Designing a helical minibinder against RimM

The surface covered by the binder centered on a patch of strands and loops, where exposed hydrophobic side chains lay between a small polar loop and a charged rim. It belonged to the target, ribosome maturation factor RimM from Selenomonadaceae. Every structure and effect described here was computed rather than measured.

Target sequence: MPSATKPMEKLIVIGKIGAPHGVRGEVRIISLSDFPDRFESLKKVYLEDSTTLEVESMKYNKQFIIMKFKQFNERNDITPFNGELIHVKRSEVPPLSEGEYYSFDIIGLSVYDENNELVGNITEILKTGSNDVYIVSQKGQAKQILVPALKKVVTEIDLVNGKMKIIRPEELD

Starting binder: PFEMYMDFKEFFNDLIELLKKLKKRLREMREEEEDDGEEDEEERDRGEAKRKIERQIKLLRRLIKMLLRMMEREARRRRRRQ

Modelled complex:
């Protein structure tokens, strides 16, 4: 019997390590999370190779987050990690209210139109403050399809089967 | 029926406001770039953030156009039902 050898945890990208900030091991974080307060309660993050960094403190500076990790105590500790992605475990993400979805649960879904024909897959979400917009891509096609997350347009989201159903919006030109 | 039209109009207004905010932020970032006192690593990070905003602006313009068409189509449907 093959055992389950994959880790139970899926790693979710939330940001990227940027330039050092100062000389005491603080570092700029470029947010890739769609929620602006995502970083305020973090205790740990993971690199792609699963190396764990423990969060000591964080603050905001203009468009960047400045983070201090316990493992980084001087500028030279950080330089090798510039450009590395940071993640959290999926199991560490709290559940949302009914009808609310995390971007990482929506990205990758297969999108079907009102005739049950495959439109493409969601590759990105545009956040607007009120309604999300799903960016749907098809293999071999350069033009992406914009799907506003309105009740009239998105009729079903099935995370278990990895599917979304829509009434395809008309886009002229 | 009237509630649905107002939902589209609210979304449209939100998109316009977001577009204005992003254009303003882009101008500010360009001015900070001209005030050069940053290290190369910080300049690279700023460049990445700037390109993200530029792409969002392009997508917003497409979306605003699409939403206007949806609102126009809904308005025509309401007139025909009268």

The 82-residue binder met this surface with two helices. The first lay along the target's Thr128 to Asn131 loop and Leu150, while the second crossed the target's Leu126, Val133, Leu146 and Pro148. Each variant was compared with the template, the best design up to that point, and its mutations were kept only if it improved on it. Residues below are the binder's unless assigned to the target.

Glu39Asp/Leu63Phe changed a loop glutamate that formed a salt bridge with target Arg75 and a second-helix leucine that rested on target Val133. Introducing the pair was predicted to lower binding sharply. Asp39 hardly reached the arginine, and Phe63 spread across target Val133, Leu146 and Pro148, while Arg62 lost its contact with target Leu146. The ring may have crowded its neighbor, although the lost salt bridge could also have mattered.

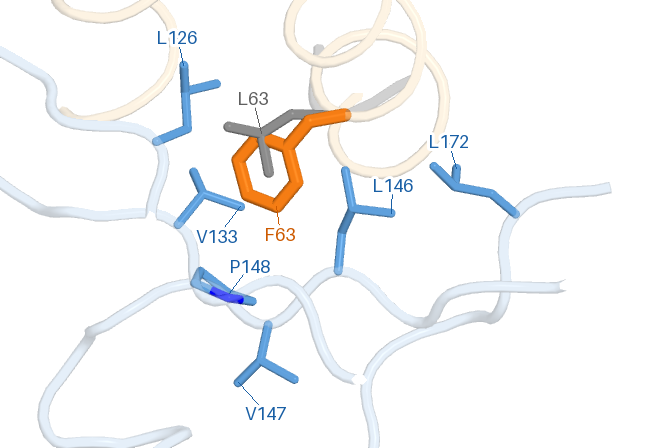
Leu63Phe, with the old side chain in gray, the new one in orange, and target residues including Val133, Leu146 and Pro148 in blue. These views use one predicted model apiece and draw its polar contacts as dashes; only those that persist from model to model count as bonds in the text.

Phe8Asn/Glu48Met replaced a first-helix ring lying against target Leu150 and a second-helix glutamate paired with target Lys16. This variant's affinity was estimated to be lower than the template's. Asn8 only grazed the target, and Met48 found no lasting partner. The binder shifted, drawing Phe11, Leu15 and Leu18 away from target Thr128. Each mutation removed a chemically matched contact, so either could have loosened the original placement.

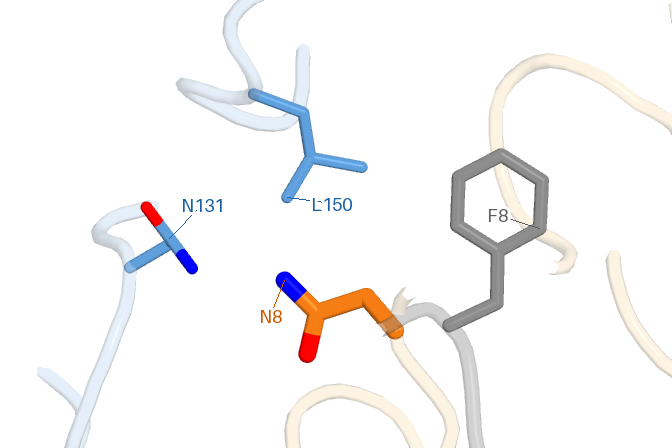
Phe8Asn with target Asn131 and Leu150.

Leu18Asn/Glu32Val altered the first helix, where Leu18 leaned on target Thr128 and Glu32 brushed target Lys62 and Gln63. Scoring the variant suggested poorer predicted binding. Asn18 made only faint contact with target Lys127 through Gly129, and Val32 had no regular contact. A polar amide was probably a poorer partner than leucine for the threonine's methyl group, though its effect was not isolated.

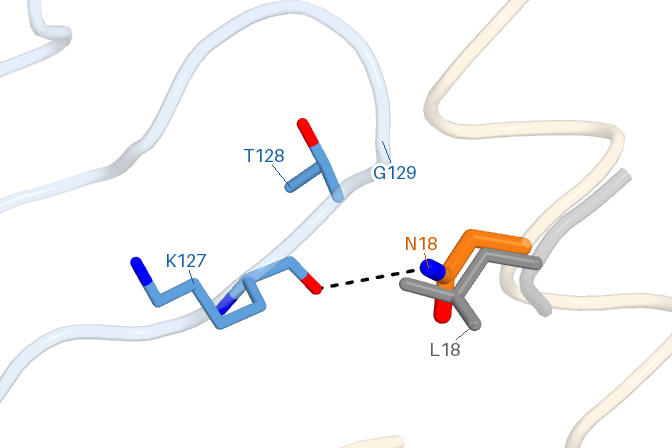
Leu18Asn with target Lys127, Thr128 and Gly129.

Phe11Tyr/Arg73Ala added a hydroxyl to a first-helix ring seated among target Thr128, Asn131, Pro148 and Leu150, and shortened a second-helix arginine paired with target Glu170. Introducing both was predicted to leave binding about intact, and the template stayed. Tyr11 kept most of the ring's contacts and formed a hydrogen bond to the backbone of target Asn131, while Ala73 gave up the salt bridge. The two effects may have been small, or may have cancelled.

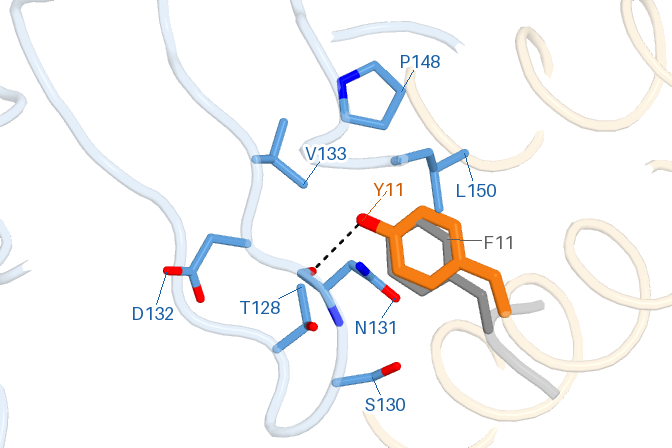
Phe11Tyr among target Thr128, Ser130, Asn131, Pro148 and Leu150.

Leu15His/Glu41Asp changed a first-helix leucine against target Thr128 and a second-helix glutamate against target Ala19. The estimated affinity fell far below the template's. His15 hydrogen-bonded to target Thr128 and Asp41 to target Asn82, but Phe11 lost touch with the threonine. Polar groups must shed water to enter an interface, and the new bonds perhaps failed to repay that cost and the disturbed packing.

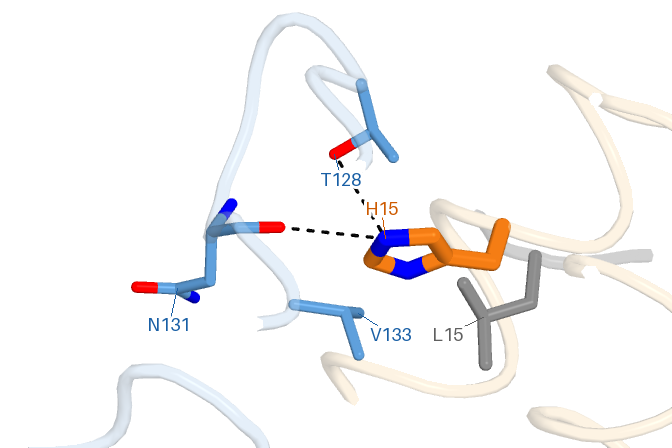
Leu15His with target Thr128, Asn131 and Val133.

Arg62Lys/Met66Glu altered the middle of the second helix. Arg62 had bonded to the backbone of target Gln144, lain along target Leu146 and paired with target Glu171, while Met66 had covered target Leu146, Pro148 and Pro169. The calculation suggested much poorer binding. The binder could not be placed reliably, so its new contacts were unknown. A carboxylate facing hydrophobic residues was a likely liability, and lysine may not have reproduced arginine's hydrogen bonding.

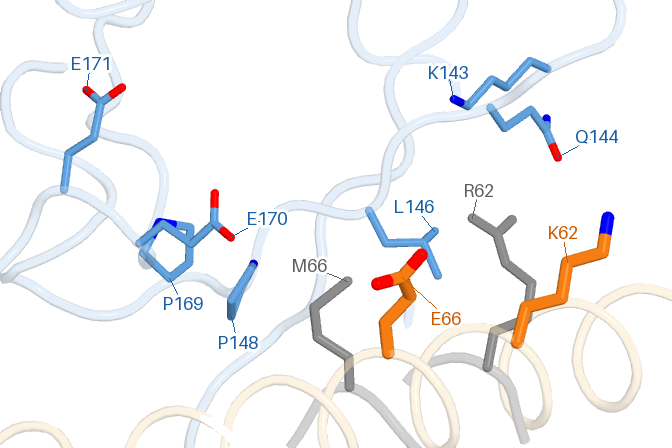
Arg62Lys/Met66Glu with target Gln144, Leu146, Pro148, Pro169 and Glu171.

Phe8Ser/Leu18Phe exchanged two first-helix residues that touched target Leu150 and Thr128, respectively. Introducing them was expected to weaken binding greatly. Phe18 reached target Lys127 as well as the threonine, but Ser8 made no sustained contact, and Phe11 came away from target Thr128. As with Phe8Asn, uncovering the target leucine was a plausible cost, though the added bulk at position 18 could have contributed.

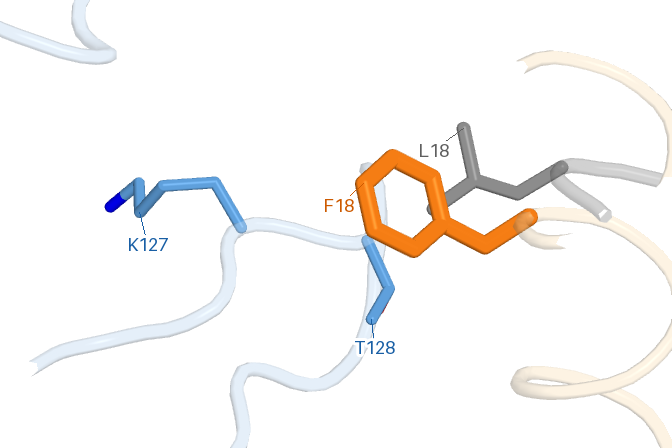
Leu18Phe beside target Lys127 and Thr128.

Phe11Leu/Glu42Ala replaced the ring between the target's polar loop and Leu150, along with a second-helix glutamate that formed a salt bridge with target Arg28. Affinity was estimated to be much lower than the template's. Leu11 retained target Thr128, Asn131 and Pro148 but not Leu150. The salt bridge disappeared, and Met66 slipped off target Leu146. With losses in several places, the result could not be assigned to either mutation.

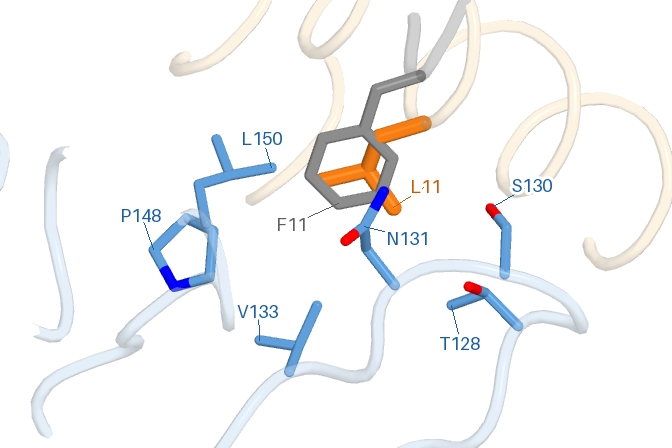
Phe11Leu among target Thr128, Asn131, Pro148 and Leu150.

Arg62Ile/Leu63Phe changed adjacent residues that together touched target Val133, Gln144, Leu146 and Glu171. Scoring pointed to far poorer predicted binding, and no dependable arrangement of the complex emerged. Isoleucine could supply neither the arginine's side-chain hydrogen bond nor its charge. Phe63 had now appeared in two large setbacks, which hinted at limited room there without proving it.

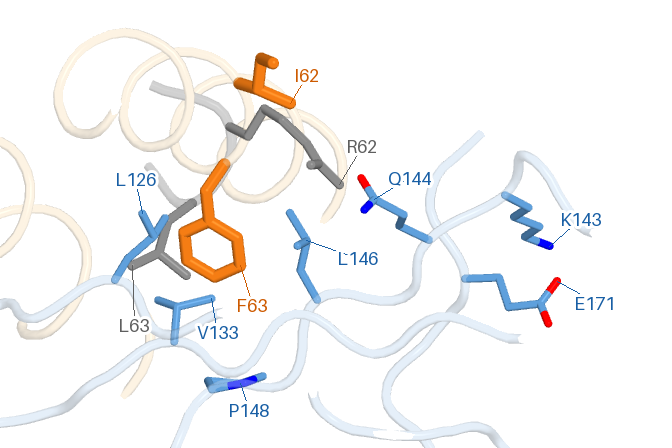
Arg62Ile/Leu63Phe with target Val133, Gln144, Leu146 and Glu171.

Met4Glu/Glu10Arg altered the start of the first helix, where Met4 lay against target Lys152 and Glu10 had no consistent partner. Introducing the pair was predicted to raise binding, and this variant became the template. Glu4 stayed against the lysine, and Arg10 skimmed target Ser130. Phe8 gained contact with target Lys152, and Asp14 gained a hydrogen bond to the backbone of target Ser130. An acid beside the lysine plausibly helped, but the credit belonged to the pair.

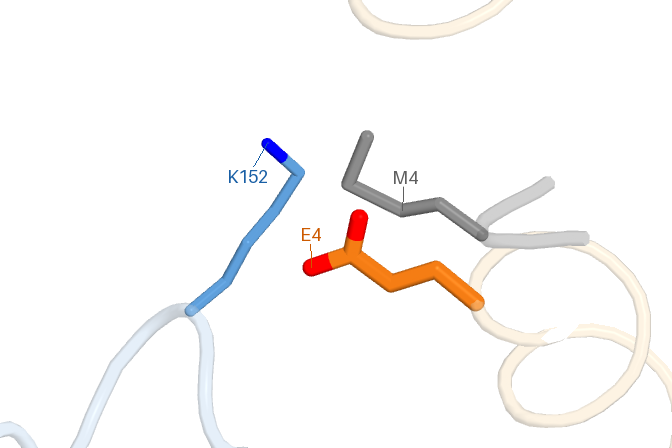
Met4Glu beside target Lys152.

Glu74Arg/Arg77Met changed the far end of the second helix. In the new template, Glu74 formed a salt bridge with target Lys152, and Arg77 held a like charge near it. The variant's estimated affinity was far lower than the template's. Both new side chains made only glancing contacts, and the recently gained contacts of Phe8 and Asp14 vanished. Reversing the charge at position 74 probably outweighed any relief from removing Arg77.

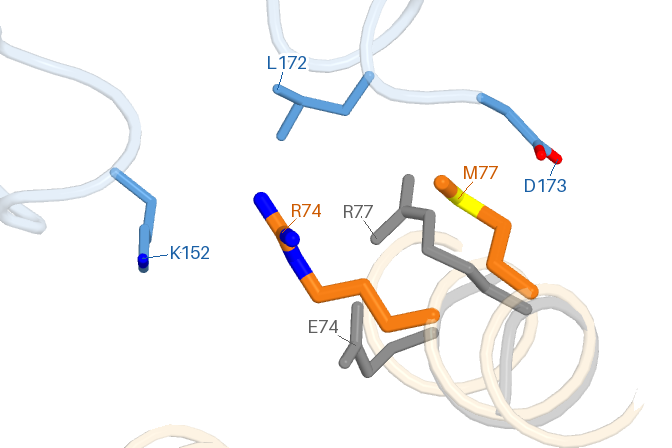
Glu74Arg/Arg77Met near target Lys152, Leu172 and Asp173, with the old binder laid onto the new pose.

Leu18Ala/Leu60Pro replaced a leucine on each helix, one touching target Thr128 and the other target Leu126. Modelling suggested much poorer binding and gave no trustworthy placement. Proline lacks the backbone hydrogen needed within a helix, so it may have distorted the second helix, while alanine offered less surface to the threonine.

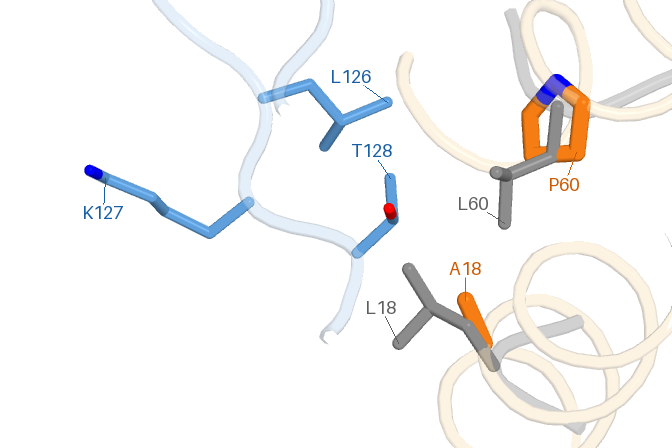
Leu18Ala/Leu60Pro near target Leu126, Lys127 and Thr128, with the variant laid onto the earlier design's pose.

Asp14Ala/Lys65Ala trimmed a first-helix aspartate hydrogen-bonded to target Ser130 and a second-helix lysine just within reach of target Asp173. Introducing both was predicted to leave binding essentially intact, and the variant was set aside. Ala14 lightly touched target Thr128 and Ser130, and Ala65 had no stable contact. Leu59 gained target Leu146 as Leu60 lost target Leu126. The aspartate's hydrogen bonds appeared dispensable, perhaps because water served the serine equally well.

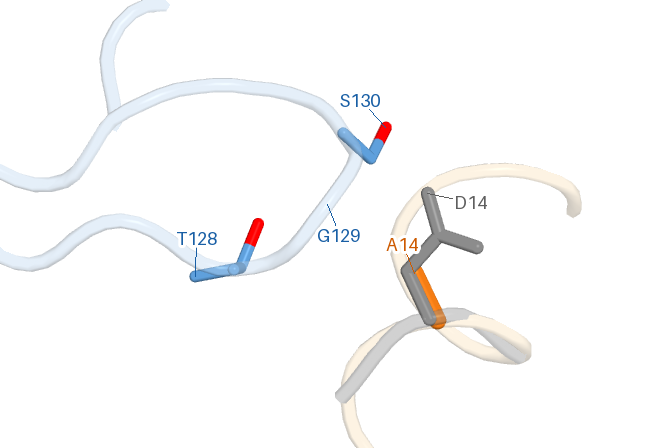
Asp14Ala with target Thr128, Gly129 and Ser130.

Leu18His/Arg62Trp put rings in place of the leucine on target Thr128 and the arginine spanning target Gln144, Leu146 and Glu171. Affinity was estimated to lie far below the template's. His18 still met the threonine, and Trp62 lay against target Leu146 and Leu172, but the arginine's polar bonds were gone and Met66 lost target Leu146. Every replacement of Arg62 had accompanied a large loss, suggesting that its particular reach and bonding mattered, though none was tested alone.

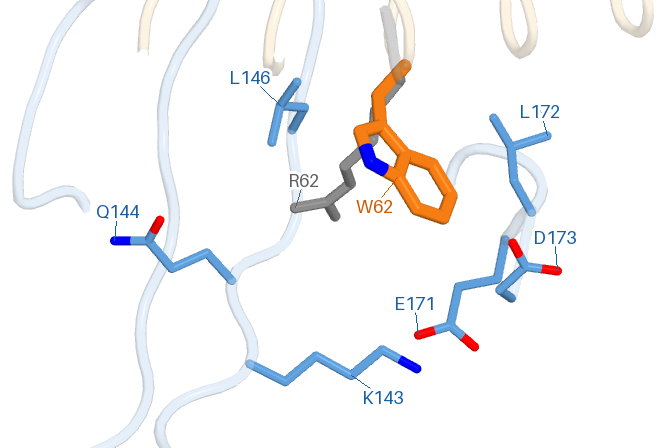
Arg62Trp with target Gln144, Leu146, Glu171 and Leu172.

Phe11Pro/Leu63Ala changed the ring that touched target Thr128, Asn131, Pro148 and Leu150, and the leucine on target Val133. Scoring indicated much poorer predicted binding. Pro11 kept only target Asn131 and Leu150, while Ala63 still reached the valine. Asp7 replaced Glu74 as the salt-bridge partner of target Lys152. Reduced hydrophobic bulk and a proline within the first helix were both plausible causes.

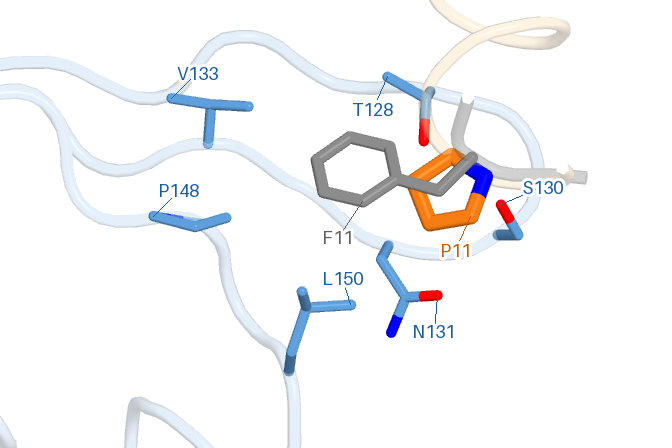
Phe11Pro among target Thr128, Asn131, Pro148 and Leu150.

Arg69Ile/Arg77Gln removed two second-helix charges. Arg69 had bonded to the backbone of target Glu170 and touched target Leu172, while Arg77 sat near target Lys152. Introducing the pair was expected to leave binding much as it was, so the template remained. Ile69 rested against target Glu170 and Leu172, and Gln77 scarcely met the lysine. These rim positions seemed tolerant, and removing the like charge brought no evident net gain.

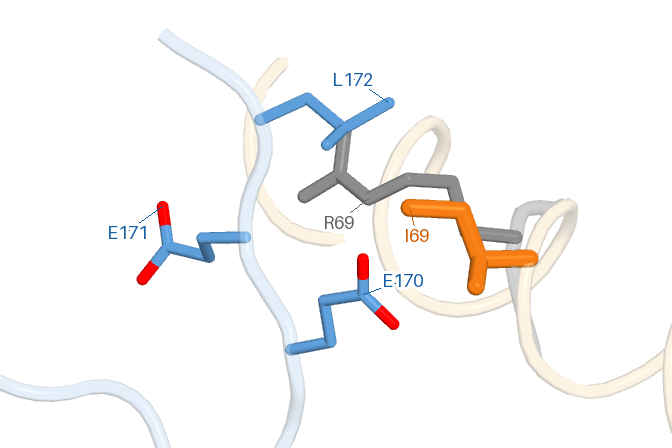
Arg69Ile with target Glu170, Glu171 and Leu172.

Phe11Leu/Glu74Lys shrank the ring beside the target's polar loop and reversed the charge of the glutamate paired with target Lys152. The estimated affinity was far lower than the template's, and the binder's position was too uncertain to read contacts from. As with Glu74Arg, repulsion from the target lysine was a reasonable inference, although the leucine's share was unresolved.

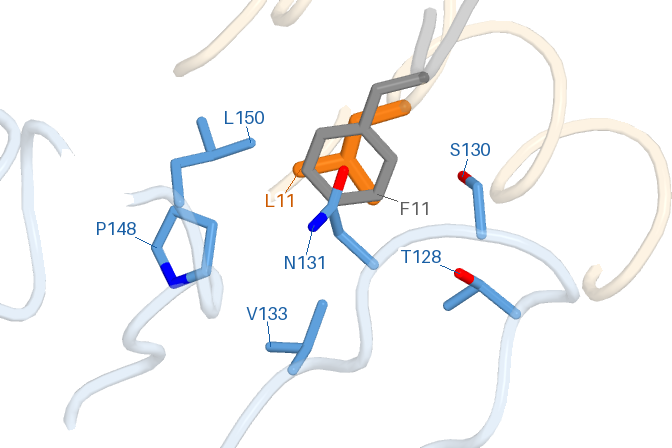
Phe11Leu with target Thr128, Asn131, Val133, Pro148 and Leu150.

Phe11Leu/Asp14Ala changed residues one helical turn apart: the ring among target Thr128, Asn131, Pro148 and Leu150, and the aspartate bonded to target Ser130. The calculation suggested better binding, and this variant became the template. Leu11 kept all of the ring's partners except the proline, Ala14 settled against target Thr128, and Arg69 gained a salt bridge with target Glu170. Neither mutation had improved a design in its other pairings. The two smaller side chains may have fitted the loop best together, or their earlier companions may have masked a benefit.

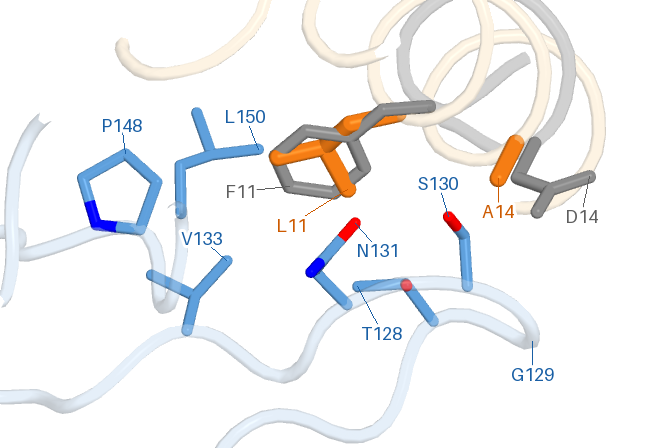
Phe11Leu/Asp14Ala with target Thr128, Ser130, Asn131, Pro148 and Leu150.

The best design overall therefore carried Met4Glu/Glu10Arg/Phe11Leu/Asp14Ala. It was predicted to bind better than the starting binder, with a confidently modelled interface.

Final binder: PFEEYMDFKRLFNALIELLKKLKKRLREMREEEEDDGEEDEEERDRGEAKRKIERQIKLLRRLIKMLLRMMEREARRRRRRQ

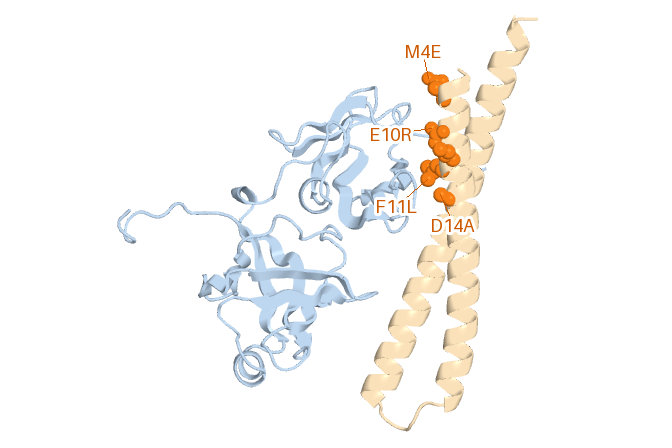
The final complex, with the target in pale blue, the binder in pale orange and the side chains of Met4Glu/Glu10Arg/Phe11Leu/Asp14Ala as orange spheres.

Because mutations came in pairs, the preferences of single positions remained inferences. On the first helix, the predictions favored a nonpolar face: Phe8 over target Leu150, and Leu11, a small Ala14 and Leu15 around target Thr128. On the second, they favored aliphatic or flexible hydrophobic side chains, with Leu59, Leu63 and Met66 covering target Val133, Leu146, Pro148 and Pro169. Around that center they favored arginine at position 62, reaching target Gln144 and Glu171, and acids at positions 4 and 74 near target Lys152. Positions 65, 69, 73 and 77 appeared more forgiving. The predictions disfavored polar replacements at positions 8, 15, 18 and 66, phenylalanine at 63, a positive charge at 74 and proline within either helix.